Researcher: The target is a deazaflavin-dependent nitroreductase from Actinomycetes: MQPENAAQQWHSGGVTDDTPFNEQPAAVINEFNDGIAREFHANGGDVGGQFAGVPILLLTNTGAKSGQKRLNPLAYFDIDGKIYIVGSFGGSDKDPAWVHNLRANPHAHIDIGADGYDVAAHELSLDERDALYPKVVEQVPVFAEYQEKTARAIPIFELRRR

The starting design is an antibody Fv: VH: QVQLVQSGAEVKKPGASVKVSCKASGYTSTDYFIHWVRQAPGQGLEWMGRIYFGSGNPKYAPRLQDRVTMTRDTSTSTVYMELSSLRSEDTAVYYCARDEKRRDLWYWGQGTTVTVSS VL: DVVMTQSPLSLPVTLGQPASISCKSSQSLETKYGINLLHWFQQRPGQSPRRLIYKASKRDSGVPDRFSGSGSGTDFTLKISRVEAEDVGVYYCMQDRYFPYTFGQGTRLEIK

Computed backbone of the complex, before any changes:
């Protein structure tokens, strides 16, 4: 079993974006997402167990293909007062779906700690990404393993409050 | 800097309840936990439970869950710990501790001495 | 419950000399993200505890750099490079990876 991006694996139970969950009726997806949101808010994103100590936000944005809202629990990084999310996908050679969705539409909503607000996602250039990635690893060491597993430069997005 | 101020010392008889308060000042965020940790005379530290201030969701040590209740009051930024059916073994200093996981900050209250004697 | 075992339980140290305190856990405290959820607290006589080290090796604000933490998984160490008089007290390790959270039994540091 490959190491997981906490947000992707928590959402999908440890499988890729092409799992059967993504093909479920909207009502099933919405009920599942409502349950995730309730648990997240009950504990401020502290889900314990194997995910303890990882800062988690909930990203809600529009699916590029479906036009439907997608909820993704994601590890985030507070670096110099700015909030970043990282498209590691557990070190897969493919970008996670939320990366494609944000490239198509950079507007999203986040729930973070006890807060919730709208953001615009800004993808870092390769140079900016390379400069920041060591600080990502310093906060969450497994992200070094993720980058070692793939030749793609794992993308980073800054979330800017609108 | 955040300060945590706890309520004053209590003397109780066996079978009674005690309710200790922990008030935070100088801060407006609700994104933190309050832990309760007690220390019997000459003994180590025992974690009793925590409450997430943002939701009021508590989590209790299984050994105490039948006797402990933690609540919060958002209007006063205060957390309460109530321990019921007191025994002499509950004689301890009770500490609250504020845990801001997002900022990696940890602060302790001054402690509240609870003495249970007949 | 995760058992946290400290050694030694009593640590007499000559002023100005190094001190080392071991903490061992009955289960790994390292998350799948490489974060070790092991923390060190100091309790001076008559005072509330104070956090010194969090996440195994990160020094808390205002903590002198003579304090350092190391280790991973189940085996952790707190070191004081040069013991000072104000370092007298009891040192506790604590884990918050598994419910319920647990402390070590404490190490009493004294100047001999």
């Amino acid at each position: 079993m490959q190491p997981e991006n906490a947000a992707q694996q928590w959402h999908s139970g440890g499988v890729t974006d092409d799992t059967p969950f993504n093909e479920q009726p909207a009502a099933v997806i919405n009920e599942f997402n409502d349950g995730i949101a309730r648990e997240f808010h009950a504990n401020g994103g502290d889900v314990g167990g194997q995910f303890a100590g990882v800062p988690i936000l909930l990203l809600t944005n529009t699916g590029a293909k479906s036009g439907q809202k997608r909820l993704n629990p994601l590890a985030y990084f507070d670096i110099d007062g700015k909030i970043y999310i990282v498209g590691s996908f557990g070190g897969s050679d493919k970008d996670p779906a939320w990366v494609h969705n944000l490239r198509a539409n950079p507007h999203a909503h986040i729930d973070i700690g006890a807060d919730g607000y709208d953001v615009a996602a800004h993808e870092l250039s390769l140079d900016e990404r390379d400069a920041l990635y060591p600080k990502v690893v310093e906060q969450v060491p497994v992200f070094a393993e993720y980058q070692e597993k793939t030749a793609r430069a794992i993308p980073i997005f800054e979330l800017r409050r609108r | 800097q955040v300060q945590l101020v706890q309520s004053g010392a209590e003397v109780k008889k066996p079978g009674a309840s005690v309710k200790v308060s922990c008030k935070a000042s100088g801060y407006t965020s609700t994104d933190y936990f309050i832990h309760w940790v007690r220390q019997a005379p000459g003994q180590g530290l025992e974690w009793m439970g925590r409450i997430y201030f943002g939701s009021g969701n508590p989590k209790y040590a299984p050994r105490l869950q039948d006797r402990v209740t933690m609540t919060r009051d958002t209007s006063t930024s205060t957390v309460y710990m109530e321990l019921s059916s007191l025994r002499s073994e509950d004689t301890a200093v009770y500490y609250c501790a504020r845990d801001e996981k997002r900022r990696d900050l940890w602060y302790w209250g001054q402690g509240t001495t609870v003495t249970v004697s007949s | 419950d995760v058992v946290m075992t400290q050694s030694p339980l009593s640590l007499p140290v000559t002023l100005g000399q190094p001190a080392s305190i071991s903490c061992k856990s009955s289960q790994s405290l390292e998350t799948k993200y490489g974060i070790n959820l092991l923390h060190w607290f100091q309790q001076r006589p008559g005072q509330s505890p104070r956090r010194l080290i969090y996440k195994a090796s990160k020094r808390d604000s205002g903590v002198p750099d003579r304090f350092s933490g190391s280790g991973s998984g189940t085996d952790f160490t707190l070191k004081i490079s040069r013991v000072e008089a104000e370092d007298v007290g009891v040192y506790y390790c604590m884990q918050d990876r598994y419910f319920p959270y647990t402390f070590g039994q404490g190490t009493r540091l004294e100047i001999k």

How does it sit?

Modeller: The structures and binding changes are all computed, not measured. With each chain numbered sequentially, heavy F33, Y52, S55 and N57 gather around target A42 to D46, where a helix runs into a loop. Heavy R50 and K101 form salt bridges with target D46. Light CDR-L1 lies along target Q50 to V54.

Researcher: How would light I35→V change engagement with the target?

Modeller: It greatly weakens predicted engagement. This CDR-L1 isoleucine only grazes target G53, V54 and Q139, yet valine yields no reliable pose. Those slight contacts don't explain so large a loss. The start remains the working design.

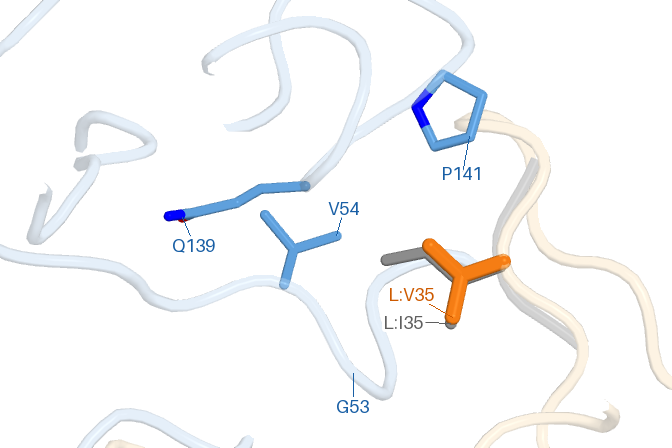
Light I35→V overlaid on the earlier pose, with the old side chain gray, the new one orange, and target G53, V54 and Q139 blue. These views use one predicted model apiece and draw its polar contacts as dashes; the description keeps to bonds found in a majority of the models.

Researcher: Should light Y33→F be considered a downgrade?

Modeller: No, a predicted upgrade, and it becomes the working design. Phenylalanine keeps the tyrosine's packing against target F51, V54 and V142, adds V140, and makes a backbone-to-backbone hydrogen bond with V142. This hydrophobic patch probably suits a ring with no hydroxyl to bury.

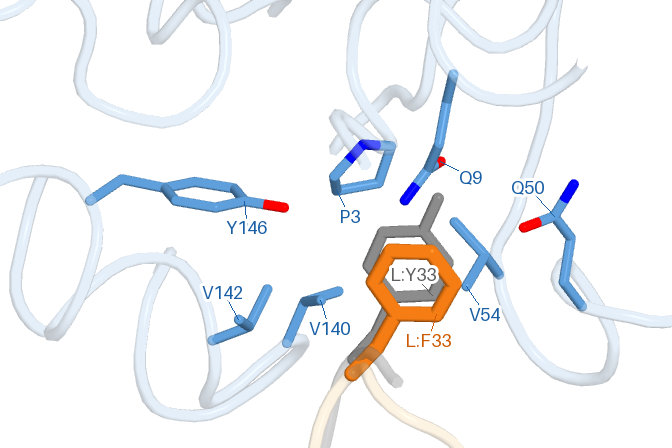
Light Y33→F near target V54, V140 and V142.

Researcher: Briefly, what does heavy Y52→N + light L37→Y do to binding?

Modeller: It severely erodes predicted binding. In the working design, heavy Y52 rests against target N43 and G44 and hydrogen-bonds to the A114 backbone, while light L37 meets target A52. The candidate has no dependable pose, and either the lost ring or the added bulk could be responsible.

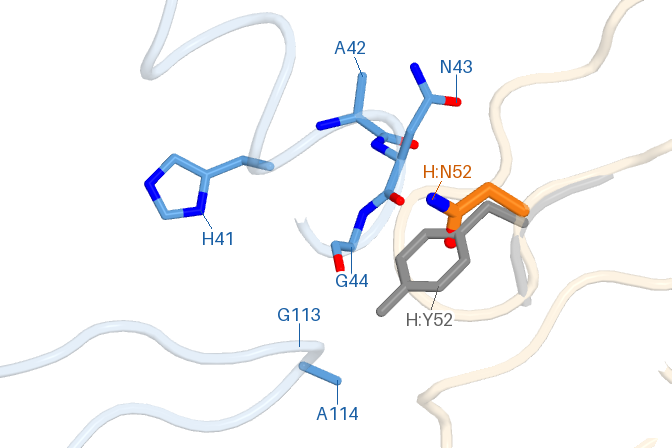
Heavy Y52→N overlaid on the earlier pose, near target N43, G44 and A114.

Researcher: How would heavy Y52→S + heavy K59→T affect engagement?

Modeller: Modelled engagement weakens sharply. Serine only brushes target N43 and G44, while heavy position 59 hardly reaches N43 with either side chain. The antibody shifts, and heavy S55 loses target A42. Heavy R102 gains a salt bridge to target D78, apparently too little to compensate.

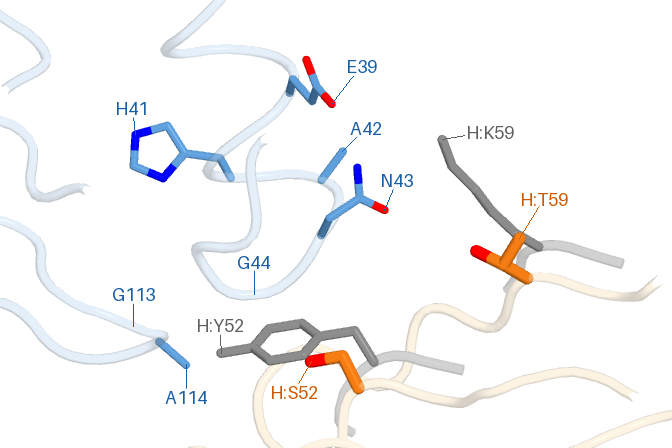
Heavy Y52→S + heavy K59→T near target A42, N43 and G44.

Researcher: Is heavy Y52→H + heavy S55→Y a step down from the working design?

Modeller: Yes, a large predicted step down, with no trustworthy pose. Heavy S55 sits close enough to target A42 to hydrogen-bond to its backbone, so tyrosine may not fit. Histidine may also cover target N43 and G44 less well, but the two effects can't be separated.

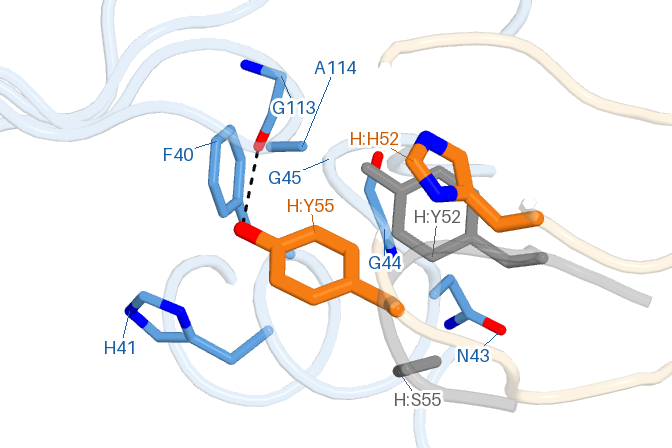
Heavy Y52→H + heavy S55→Y near target H41, N43 and G44.

Researcher: Explain how heavy S55→T + light R97→Y changes binding.

Modeller: It boosts predicted binding, and both mutations join the working design. Threonine keeps the serine's packing and hydrogen bond at target A42. In CDR-L3, arginine has no stable partner, whereas tyrosine lies against target G49, whose exposed backbone can suit a flat ring.

The pose shifts too. Light T31 gains target Q50 and A52, and the light K32 backbone bonds to target Y146, while heavy R50 loses its salt bridge and heavy D31 and R102 lose some packing. Neither mutation alone can take the credit.

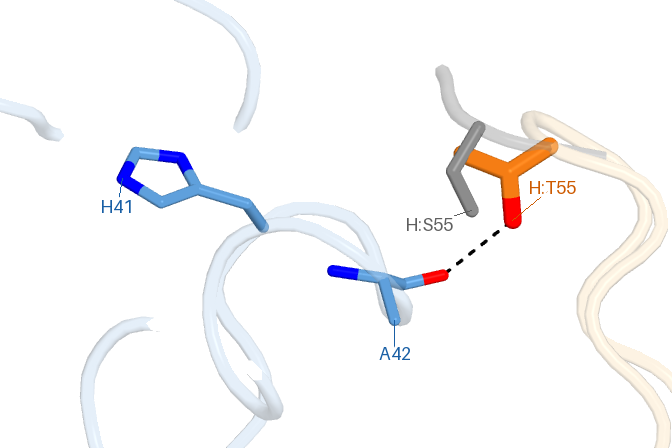
Heavy S55→T beside target H41 and A42.

Researcher: What happens to engagement with heavy D31→T + heavy T55→I?

Modeller: It is predicted to weaken greatly. Heavy position 31 goes from grazing target G44 to packing against A114. Isoleucine still touches target A42 but has no hydroxyl to bond to its backbone. The pose moves, and heavy N57 loses its hydrogen bond to target N43. Disruption of these polar contacts is a plausible cause, though neither mutation is isolated.

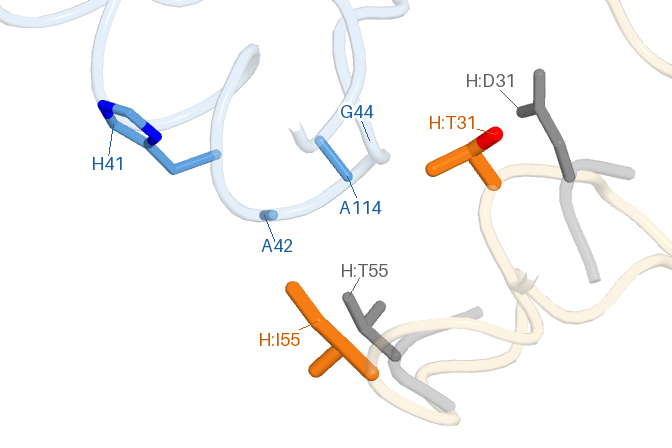
Heavy D31→T + heavy T55→I near target A42, G44 and A114.

Researcher: Would light F99→Y count as a downgrade?

Modeller: No, essentially a lateral move in the predictions, so phenylalanine stays. Either CDR-L3 ring rests against target E4, and the added hydroxyl finds no new partner. Light F33 loses contact with target I56, at little apparent cost.

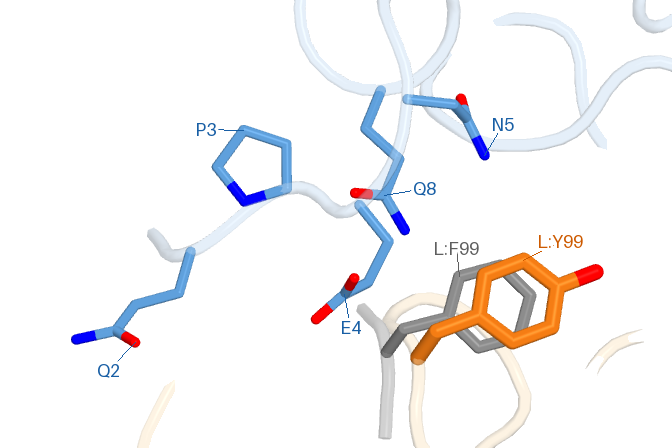
Light F99→Y near target P3, E4 and N5.

Researcher: How does heavy D31→P + heavy Y52→W alter binding?

Modeller: Computed binding erodes badly, and no convincing pose emerges. Heavy D31 only skims target G44, but proline could distort CDR-H1. Tryptophan may be too large for the tyrosine's place against target N43 and G44.

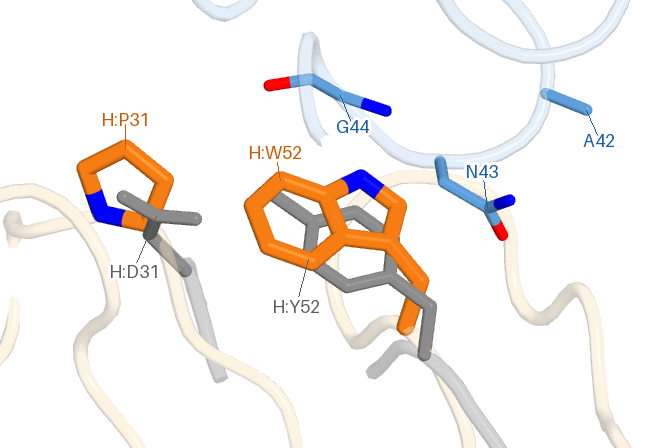
Heavy D31→P + heavy Y52→W near target A42, N43 and G44.

Researcher: How would heavy F33→L + light T31→V change engagement?

Modeller: Expected engagement falls steeply, with no reliable pose. Heavy F33 covers target N43 and D46, and light T31 meets target Q50 and A52. The candidate gives up an aromatic face and a hydroxyl beside these largely polar residues, and either loss might matter.

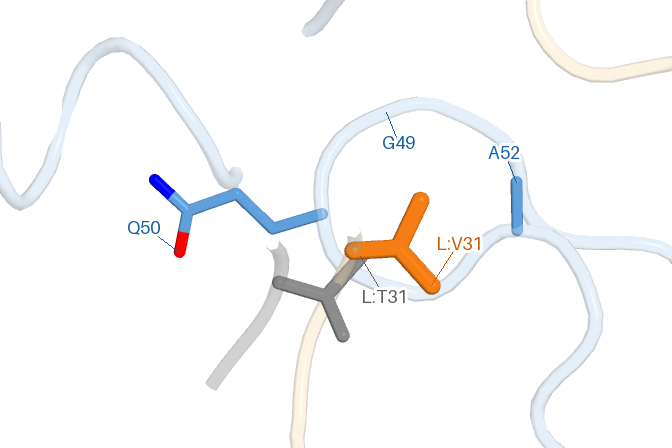
Light T31→V near target G49, Q50 and A52.

Researcher: Is heavy Y52→L on its own a downgrade?

Modeller: Yes, a major predicted downgrade, leaving no dependable pose. This candidate isolates the position, and suggests that hydrophobic bulk alone cannot replace tyrosine against target N43 and G44. A need for tyrosine's particular shape and polarity would also fit the paired candidates carrying asparagine, serine, histidine or tryptophan.

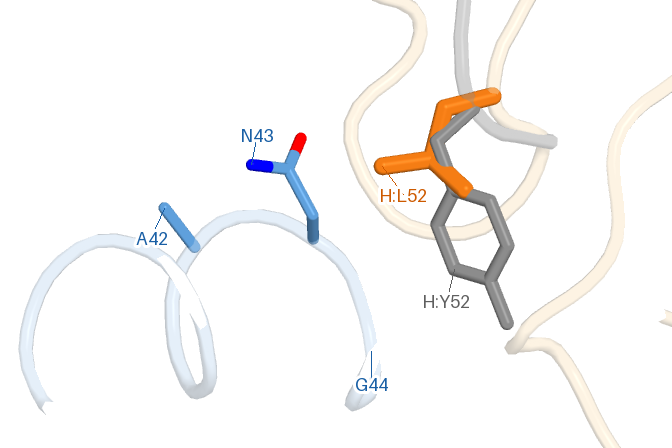
Heavy Y52→L beside target A42, N43 and G44.

Researcher: What does light Q27→F do to binding?

Modeller: It leaves predicted binding about as is, and isn't carried forward. Neither side chain at this CDR-L1 position keeps a contact with the target, so the ring seems to have nothing to grip.

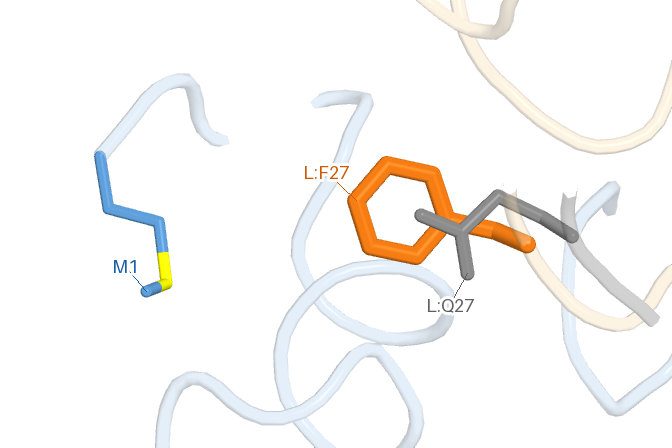
Light Q27→F with target M1.

Researcher: How does engagement respond to heavy K59→H + heavy R102→Q?

Modeller: It weakens in the predictions. In the working design, heavy K59 lies against target E4 and hydrogen-bonds to its backbone, whereas histidine touches target Q2 instead. Heavy R102 bonds to the target G44 backbone, whereas glutamine makes no lasting contact. Heavy R50 regains its salt bridge to target D46, seemingly without offsetting those losses.

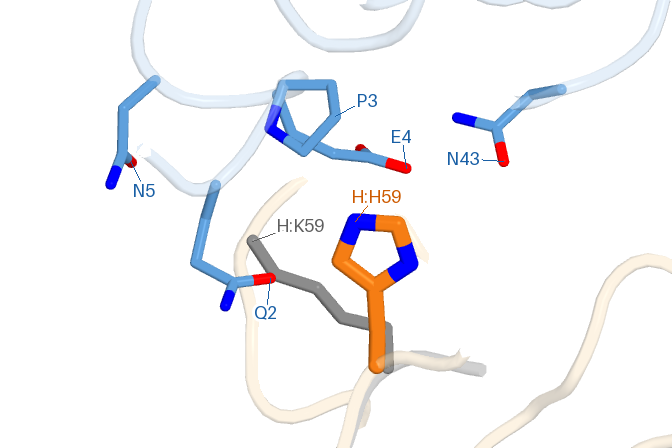
Heavy K59→H near target Q2, E4 and N43.

Researcher: Should light L37→Y alone be considered a step down?

Modeller: Yes, a large one in modelled binding, without a credible pose. Leucine fits against target A52, where a longer, rigid ring probably crowds the loop. This mutation might therefore have been enough to undermine its earlier pairing with heavy Y52→N.

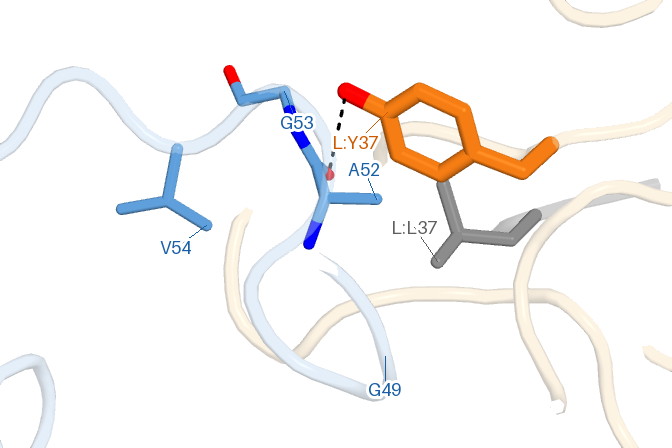
Light L37→Y near target G49, A52 and G53.

Researcher: Explain briefly how heavy R102→N changes binding.

Modeller: It erodes predicted binding. The hydrogen bond from CDR-H3 to the target G44 backbone disappears, and CDR-L1 packing rearranges. Asparagine, like glutamine, can donate hydrogen bonds but holds no contact here, so arginine's reach or charge probably matters.

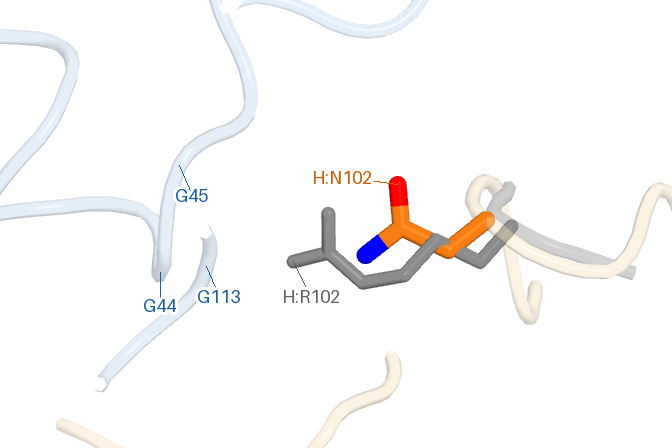
Heavy R102→N near target G44, G45 and G113.

Researcher: How would light F33→L affect engagement?

Modeller: It weakens computed engagement. In the working design, the ring nestles among target F51, V54, I56, A75 and F143. Leucine reaches only target V54 and V142, and neighbouring light K32 loses its bond to target Y146. Taken with the tyrosine result, this suggests a pocket best filled by a nonpolar aromatic ring.

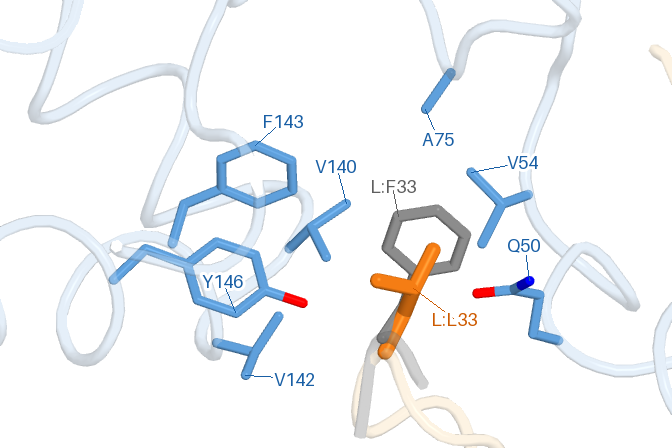
Light F33→L near target V54, A75, V142 and F143.

Researcher: Does light K55→D amount to a downgrade?

Modeller: Yes, a severe predicted downgrade. This CDR-L2 lysine hydrogen-bonds to the target G53 backbone. Aspartate makes no stable contact, the pose shifts, and light F33 loses target I56. A short, negative side chain cannot replace lysine as a donor to a backbone carbonyl, which likely contributes.

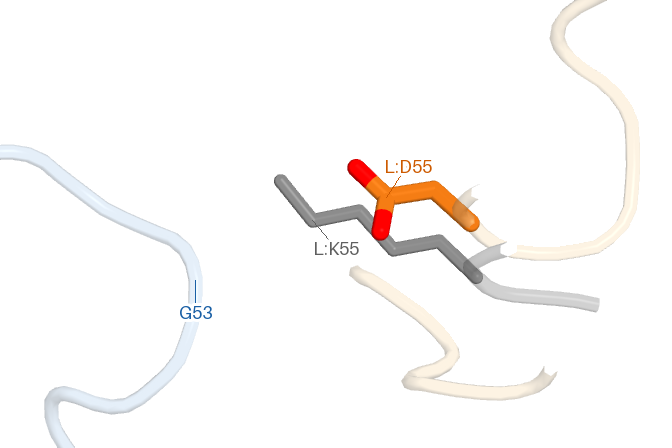
Light K55→D beside target G53.

Researcher: Which design comes out best overall?

Modeller: The one carrying light Y33→F + heavy S55→T + light R97→Y, which has a confidently modelled interface and is predicted to bind far better than the start: VH: QVQLVQSGAEVKKPGASVKVSCKASGYTSTDYFIHWVRQAPGQGLEWMGRIYFGTGNPKYAPRLQDRVTMTRDTSTSTVYMELSSLRSEDTAVYYCARDEKRRDLWYWGQGTTVTVSS VL: DVVMTQSPLSLPVTLGQPASISCKSSQSLETKFGINLLHWFQQRPGQSPRRLIYKASKRDSGVPDRFSGSGSGTDFTLKISRVEAEDVGVYYCMQDYYFPYTFGQGTRLEIK

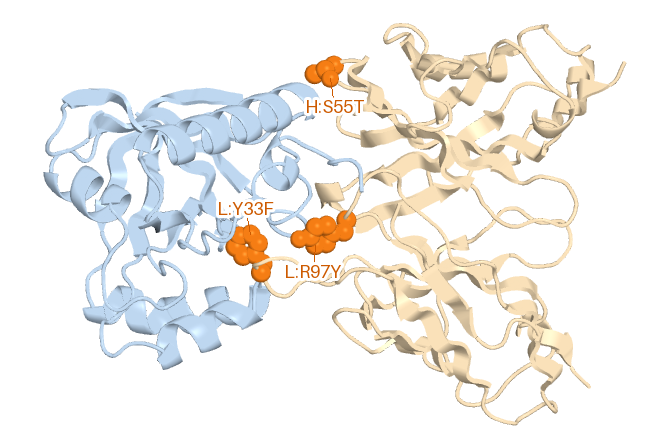
The whole final complex, with the target pale blue, the binder pale orange, and side chains that differ from the start as orange spheres.

Researcher: What does this target want from a binder?

Modeller: The predictions favor phenylalanine at light 33, filling the hydrophobic pocket around target F51, V54 and F143, and tyrosine at heavy 52, covering target N43 and G44. They also favor long donors to exposed target backbone, with light K55 reaching G53 and heavy R102 reaching G44. Light I35 and L37 supply aliphatic packing at target G53 and A52.

With less certainty, because the evidence comes from paired mutations, they favor a small hydroxyl side chain at heavy 55 and light 31, aromatic rings at heavy 33 and light 97, and lysine at heavy 59. Light 27 and 99 tolerate the substitutions tried.

For predicted binding, avoid replacing heavy Y52, shortening light I35 or heavy R102, putting a ring at light 37, or making light 55 acidic. Restoring the salt bridge from heavy R50 to target D46 does not appear to repay lost packing and backbone hydrogen bonds.